Designing a minibinder against an Algoriphagus acetyltransferase

The target is an acetyltransferase (GNAT) family protein from Algoriphagus.

Target sequence: MIKLSEDLSIQKLTVADQPELIELMQEIYIPSYKHIWSDSGDWYLEQMYNPDAFQKDLENPKSHYYYVLYEGWKIGILKYNYPESPTLIDFPNSLHLHRIYISKEYQGKGVAAQLMKRVESIARERGLKYMWLEVMDTQLQAQRFYRKMGFEWIFTYHLDYKKLLPKYRGIQILRKSLT

Starting binder sequence: MSELERLKERLNAARYDYSEIYEVLQEFAAAGLVPQTVDLRDEDGEVVTRVEIKQFGDTVFMVKA

A model of the two together, with the target as the first chain:
Amino acid sequence: MIKLSEDLSIQKLTVADQPELIELMQEIYIPSYKHIWSDSGDWYLEQMYNPDAFQKDLENPKSHYYYVLYEGWKIGILKYNYPESPTLIDFPNSLHLHRIYISKEYQGKGVAAQLMKRVESIARERGLKYMWLEVMDTQLQAQRFYRKMGFEWIFTYHLDYKKLLPKYRGIQILRKSLT
Amino acid sequence: MSELERLKERLNAARYDYSEIYEVLQEFAAAGLVPQTVDLRDEDGEVVTRVEIKQFGDTVFMVKA
């Protein structure tokens, strides 16, 4: 348990958490994202959160994966990886802010900003040069939030997932320099 | 108007329509016009950003220049 503020903490995930984690993702991811998938997100949850994929993530020493707790309640997840670069363009000595998913009920309480501030502090302590993340082209509010946090657009590419509706396949890579 | 100039105009007109952007990037590659620097312009003709269209394997993508 790592306390970030009076109400906000994070707790490392373990292999035993997988059944509860996928239930949480059904509750917090699917309502917000089902519209971008031809199958309402079933393929995505199976691909990313099945037992084998989850165990592989936890065994990866670069991966740091947590429940996000607000007043003791599990309201989301945080995953970041370092060192990790995008495939298409090399970002040397970089941290990938891979997953931040927060329950819609708890959005607007500064949770995402506190999590990102914590992760940035870790990246600076480790002497990393960049933080980077992926955001959908259509997520204009999220893009504005990240730009306000000091991230800038570096490149755009296309996800080629069969179940992902064509309108939502554009991905922006945003990067923040830590030096 | 050349194929290159036509593709540049389509890219600029696509703005935030990413299915259109994807199609244009594929056409740049198919025409052998990659790598390619393109100035993206606003309604007044001012350059808002410069991009490079690049290819890595089968993937064509757009990078801040």
């Amino acid at each position: 348990m790592i306390k970030l503020s009076e109400d906000l903490s994070i707790q490392k995930l373990t292999v035993a958490d997988q059944p509860e984690l996928i239930e949480l993702m059904q509750e917090i991811y699917i309502p917000s994202y089902k519209h971008i998938w031809s199958d309402s997100g079933d393929w995505y949850l199976e691909q990313m959160y099945n037992p084998d994929a989850f165990q592989k993530d936890l065994e990866n020493p670069k991966s740091h994966y947590y429940y996000v707790l607000y007043e003791g309640w599990k309201i989301g997840i945080l995953k970041y990886n370092y060192p990790e670069s995008p495939t298409l363009i090399d970002f040397p000595n970089s941290l990938h802010l891979h997953r931040i998913y927060i329950s819609k009920e708890y959005q607007g309480k500064g949770v995402a900003a506190q999590l990102m501030k914590r992760v940035e502090s870790i990246a600076r302590e480790r002497g990393l040069k960049y933080m980077w993340l992926e955001v959908m082209d259509t997520q204009l509010q999220a893009q504005r939030f990240y730009r306000k946090m000091g991230f800038e657009w570096i490149f755009t590419y296309h996800l080629d997932y069969k179940k992902l509706l064509p309108k939502y396949r554009g991905i922006q890579i945003l990067r923040k320099s830590l030096t | 108007m050349s194929e290159l100039e036509r593709l540049k105009e389509r890219l600029n007109a696509a703005r935030y329509d990413y299915s259109e952007i994807y199609e244009v990037l594929q056409e740049f590659a198919a025409a052998g016009l990659v790598p390619q620097t393109v100035d993206l312009r606003d309604e007044d003709g001012e350059v808002v950003t410069r991009v490079e269209i690049k290819q890595f394997g089968d993937t064509v993508f757009m990078v801040k220049a």

All structures and changes in binding described here are computed predictions, not measurements.

The first mutant, Y18→G + V63→T, gives a predicted loss against the starting design. Y18, in the binder's second helix, rests against target D137, T156 and G170, while V63, in its third strand, touches target I89 and F155. The mutant cannot be placed reliably on the target. Glycine removes the side chain and tends to weaken helices, and threonine puts a hydroxyl into a nonpolar contact, so either could be responsible.

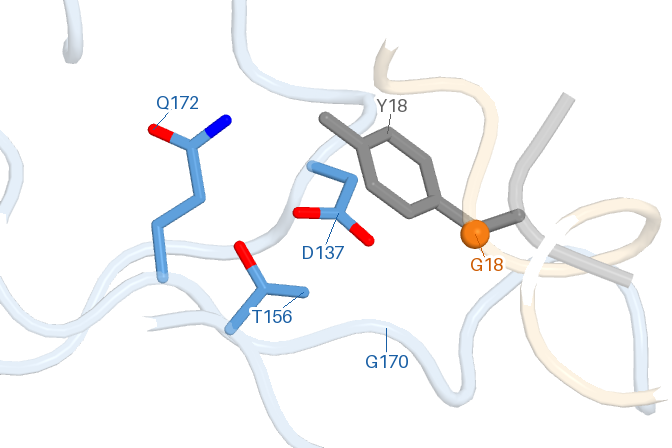
Y18→G overlaid on the earlier design's pose near target D137, T156, G170 and Q172, with the old side chain gray, the new one orange and target residues blue. Throughout, dashed lines are the polar contacts of just the one model drawn; a bond that most other predictions lack is treated as absent in the text.

With K64→R, predicted affinity is essentially unchanged, and the starting design remains the current lead. K64, in the third strand, forms a salt bridge with target E152, lies against target W153 and I154, and hydrogen-bonds to I154 backbone to backbone. Arginine preserves all of this, as suits another long, positive side chain. It also comes close to the like charge of target R175, which may offset any benefit.

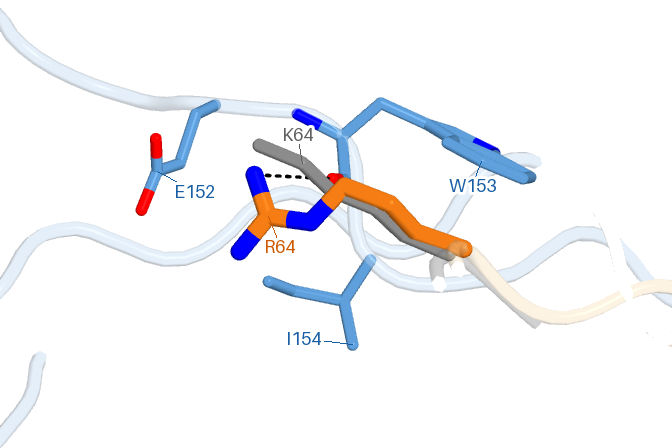
K64→R beside target E152, W153 and I154.

Y18→L + F61→N is expected to be a weaker binder. F61, in the third strand, sits against a hydrophobic patch formed by target L88, I89 and Y157, for which the small, polar asparagine seems a poor match. Leucine at binder position 18 offers neither a ring nor a hydroxyl toward target D137. No dependable pose emerges, and the two effects cannot be separated.

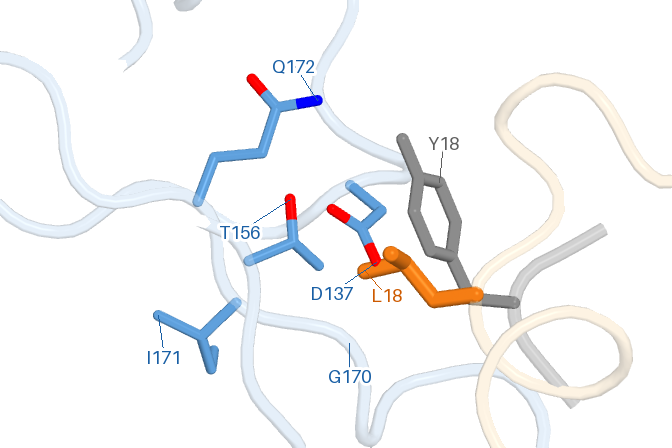
Y18→L superimposed on the earlier pose, with target D137, T156, G170, I171 and Q172.

Predicted affinity falls with V63→L alone. The valine's contacts with target I89 and F155 give way to an uncertain binding mode. Both side chains are hydrophobic, so the likely issue is shape. Valine is compact and branches at its β-carbon, which suits a strand, whereas leucine reaches farther and may not fit the same space.

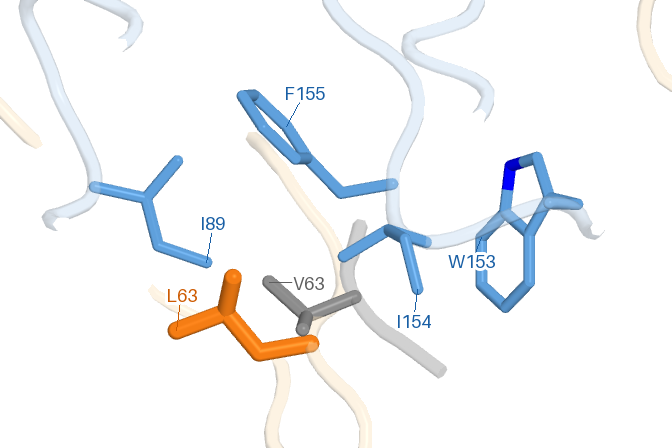
V63→L with target I89, W153, I154 and F155.

The mutant Y18→P + K64→F brings a large predicted loss. Proline lacks a backbone NH and can distort a helix, besides giving up the tyrosine's contacts with target D137, T156 and G170. Phenylalanine at binder position 64 cannot form the salt bridge with target E152 that both lysine and arginine make. Either is a plausible cause, although the complex is too uncertain to show what happens.

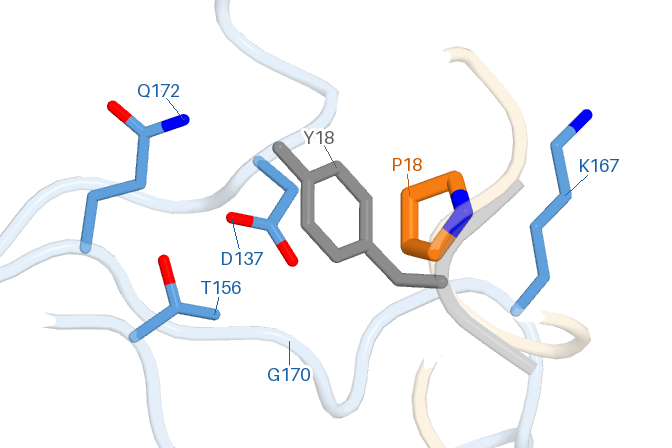
Y18→P laid onto the earlier pose, near target D137, T156, K167, G170 and Q172.

For F61→W + M62→L, predicted affinity drops steeply. These residues are neighbors in the third strand, so their side chains point to opposite faces. F61 meets target L88, I89 and Y157, while M62 touches target W153 and pairs its backbone with that of target T156. The mutant has no convincing pose. Tryptophan could be too bulky, or leucine could have an unsuitable shape, and this mutant alone cannot say which.

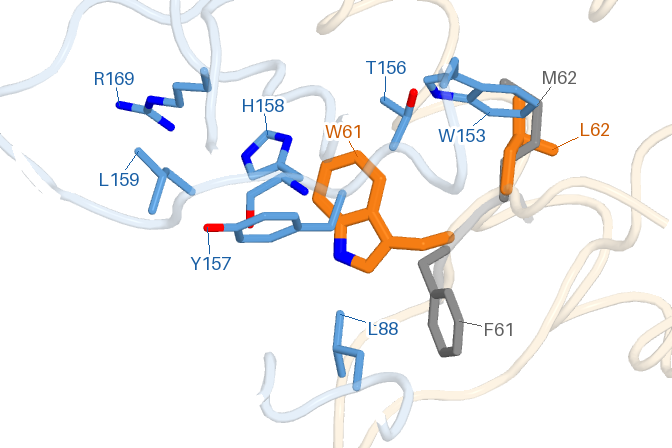
F61→W + M62→L overlaid on the earlier pose, with target L88, W153, T156, Y157, H158, L159 and R169.

F61→A results in a predicted loss. Alanine leaves only a methyl group where the ring covers target L88, I89 and Y157, and the binder's placement becomes unreliable. Because this is a single mutation, it gives direct support to the idea that the phenylalanine helps anchor the interface, probably by burying this hydrophobic patch.

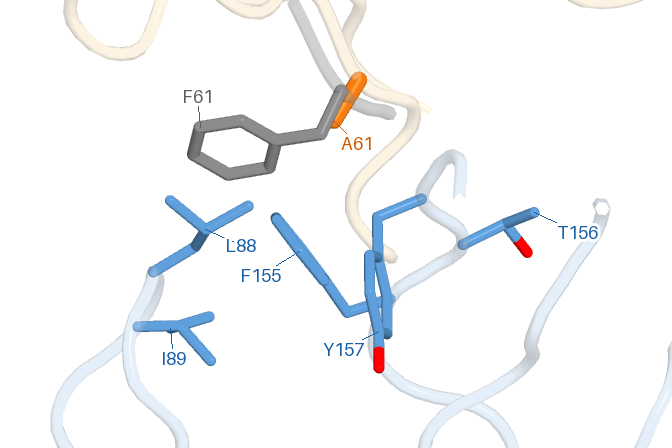
F61→A with target L88, I89, F155, T156 and Y157.

M62→L by itself yields a predicted gain and becomes the current lead. Leucine keeps both the contact with target W153 and the backbone hydrogen bond with target T156, so the contacts do not explain the improvement. One possibility is that leucine, being less flexible than methionine, loses less freedom on binding. The result also points to tryptophan as the likely problem in F61→W + M62→L.

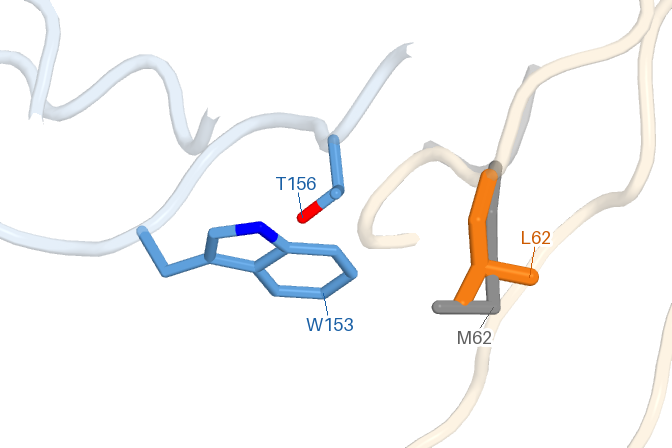
M62→L beside target W153 and T156.

Y22→I is expected to be a much weaker binder than the current lead. Y22, about one helical turn from Y18, lies against target H158, and with isoleucine no trustworthy pose is found. A flat aromatic ring can present a broad surface to a histidine in a way that a branched aliphatic group cannot. Isoleucine may also alter how the helix sits within the binder.

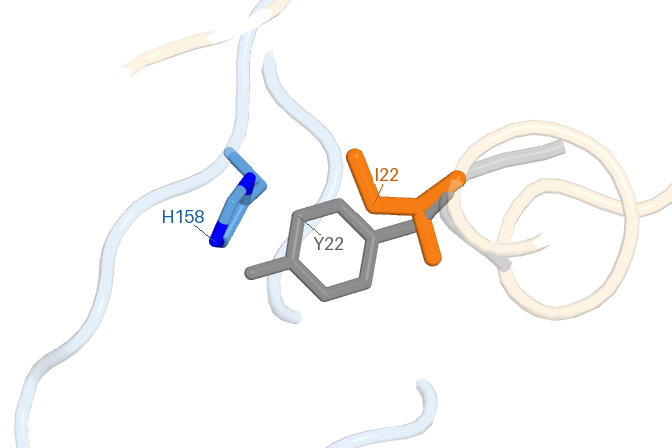
Y22→I next to target H158.

A large predicted loss follows T59→I + V63→F. In the third strand, T59 touches target L88, and V63 touches target I89 and F155. The mutant's binding mode is unresolved. Isoleucine seems chemically reasonable beside a leucine, whereas phenylalanine greatly enlarges a position where even leucine is disfavored. Crowding at binder position 63 is therefore the likelier cause, though T59→I is not tested separately.

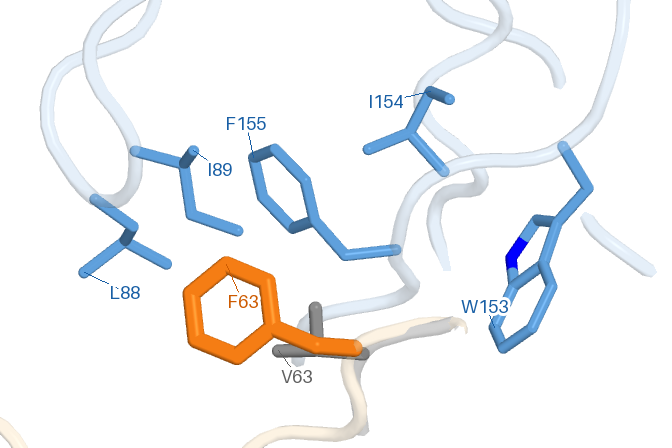
V63→F placed on the earlier pose, with target L88, I89, W153, I154 and F155.

With Y18→S + F56→L, predicted affinity rises sharply, and this mutant becomes the current lead. In the previous lead, Y18 lies against target D137, T156, H158, R169 and G170 and hydrogen-bonds to the H158 backbone. Serine instead hydrogen-bonds to target D137 and the backbone of target G170, touches target K167, and uses its own backbone to bond to H158. Binder I21 also gains contact with H158. In the second strand, L56 touches target L88 just as F56 did. A small polar residue plausibly lets the helix settle closer to these polar groups, but the gain belongs to the pair of mutations.

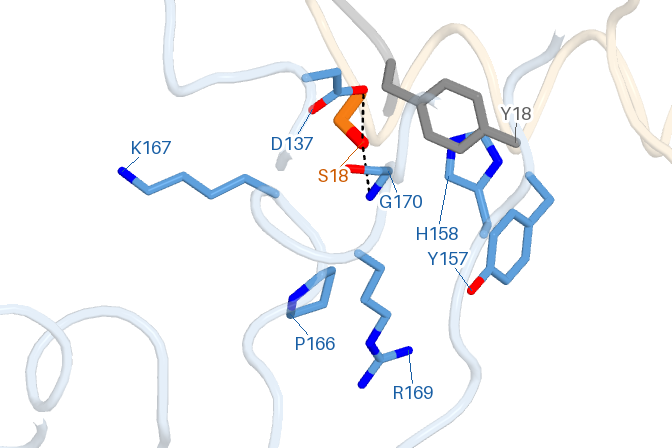
Y18→S among target D137, Y157, H158, P166, K167, R169 and G170.

S19→Y + F61→Y produces a large predicted loss. S19, in the second helix, hydrogen-bonds to the backbone of target K167, and tyrosine trades that bond for contact with target P166. Binder Y61 still meets target L88, I89 and Y157, but brings a hydroxyl to a largely nonpolar patch. The lost bond, the cost of burying that hydroxyl, or both could account for the outcome.

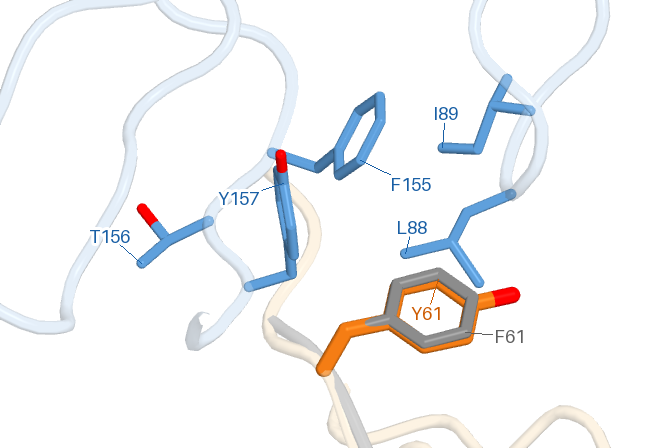
F61→Y with target L88, I89, F155, T156 and Y157.

Predicted affinity also falls far with Y22→V + F61→Y, and here the binder cannot be positioned with confidence. Valine removes the ring that meets target H158 and is poorly suited to a helix. This agrees with the result for isoleucine, another β-branched residue, at binder position 22. The added hydroxyl facing target L88, I89 and Y157 may contribute as well.

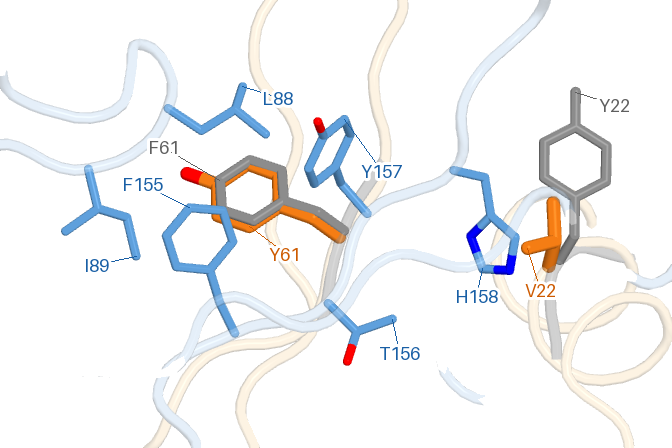
Y22→V + F61→Y overlaid on the earlier pose, with target L88, I89, F155, T156, Y157 and H158.

The mutant S18→A + V51→L is expected to bind much more weakly. Alanine is nearly the size of serine but lacks the hydroxyl that bonds to target D137 and G170. V51, in the second strand, touches target W153, where the longer leucine could cause crowding. No clear pose remains. The result is consistent with a need for more than small size at binder position 18, although V51→L could also explain it.

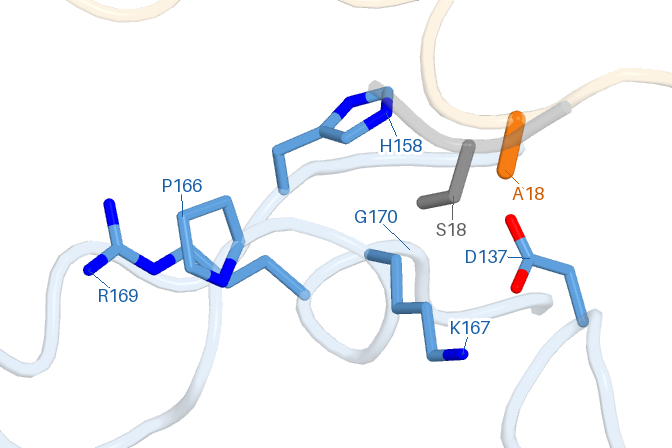
S18→A with target D137, H158, P166, K167, R169 and G170.

For S18→Y + F61→W, the outcome is a large predicted loss. Restoring tyrosine gives up the serine's hydrogen-bond arrangement with target D137, H158 and G170, while tryptophan enlarges the side chain facing target L88, I89 and Y157. The modelled complex is again unreliable. Since earlier leads hold a pose with Y18, and neither mutant containing W61 does, tryptophan is probably at least part of the problem.

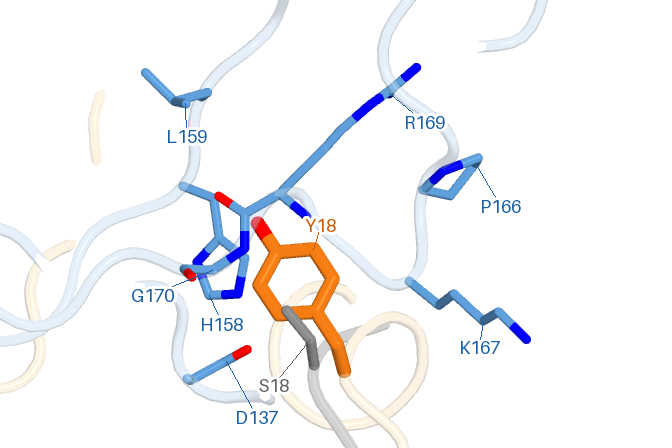
S18→Y superimposed on the earlier pose, near target D137, H158, L159, P166, K167, R169 and G170.

K54→R + L62→I gives a predicted gain and becomes the current lead. K54, in the second strand, has no persistent contact with the target, and arginine only grazes target I89. Binder I62 keeps the backbone hydrogen bond with target T156, and its side chain now rests on T156 in place of target W153. Elsewhere, binder S18 gains a side-chain hydrogen bond to target H158. Isoleucine favors strands and may steady the backbone pairing, but neither mutation can be credited alone.

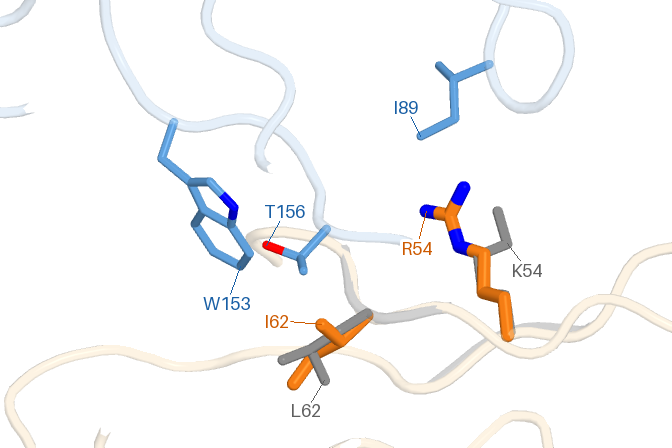
K54→R + L62→I with target I89, W153 and T156.

Predicted affinity falls with Y16→F + I62→R, so the current lead is retained. Y16, in a binder loop, touches target L140, and phenylalanine does not maintain that contact. Binder R62 preserves both the backbone hydrogen bond and the side-chain contact with target T156, but introduces a flexible, charged group with no salt-bridge partner. The loss could come from the loop, from the strand or from both.

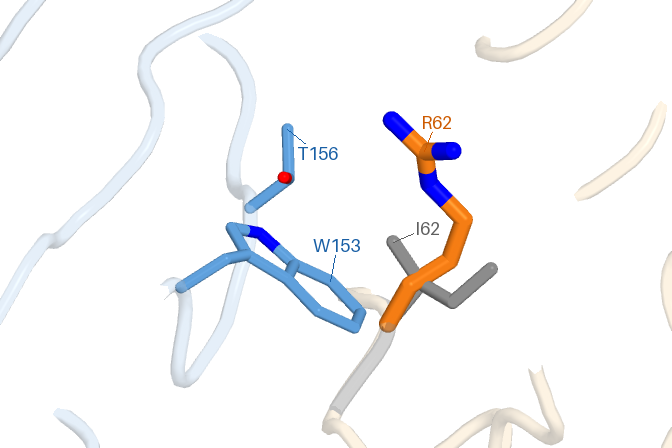
I62→R beside target W153 and T156.

The best design overall carries Y18→S + K54→R + F56→L + M62→I relative to the start. It is expected to be a much stronger binder than the starting design, and its interface is modelled with confidence.

Final binder sequence: MSELERLKERLNAARYDSSEIYEVLQEFAAAGLVPQTVDLRDEDGEVVTRVEIRQLGDTVFIVKA

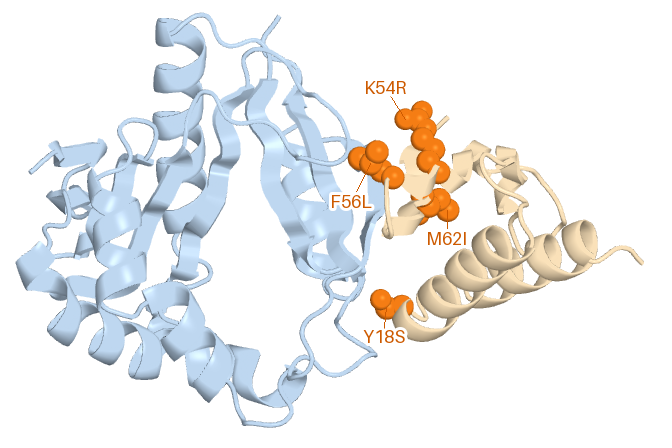
The final complex, with the target pale blue, the binder pale orange and side chains that differ from the start as orange spheres.

For this target, the predictions favor a binder strand that pairs with the target backbone at I154 and T156 and carries closely fitted side chains. Binder position 61 is best served by phenylalanine against target L88, I89 and Y157, and position 63 by the compact valine against target I89 and F155. Position 62 suits a branched hydrophobic residue, leucine or isoleucine, and position 64 accepts lysine or arginine opposite target E152. Binder V51 on target W153, L56 and T59 on target L88, and Y16 on target L140 complete the surrounding contacts.

On the binder's helix, the predictions favor a small hydrogen-bonding residue, serine, at position 18 among target D137, H158 and G170, with I21 and the aromatic Y22 against H158. The clearest things to avoid are removing the ring at binder position 61, lengthening the side chain at 63 and placing a β-branched residue at 22. With less certainty, because the evidence comes from paired mutations, the predictions also argue against tryptophan, tyrosine or asparagine at 61, losing the hydroxyl at 18, adding bulk at 19, adding charge at 62 and removing it at 64.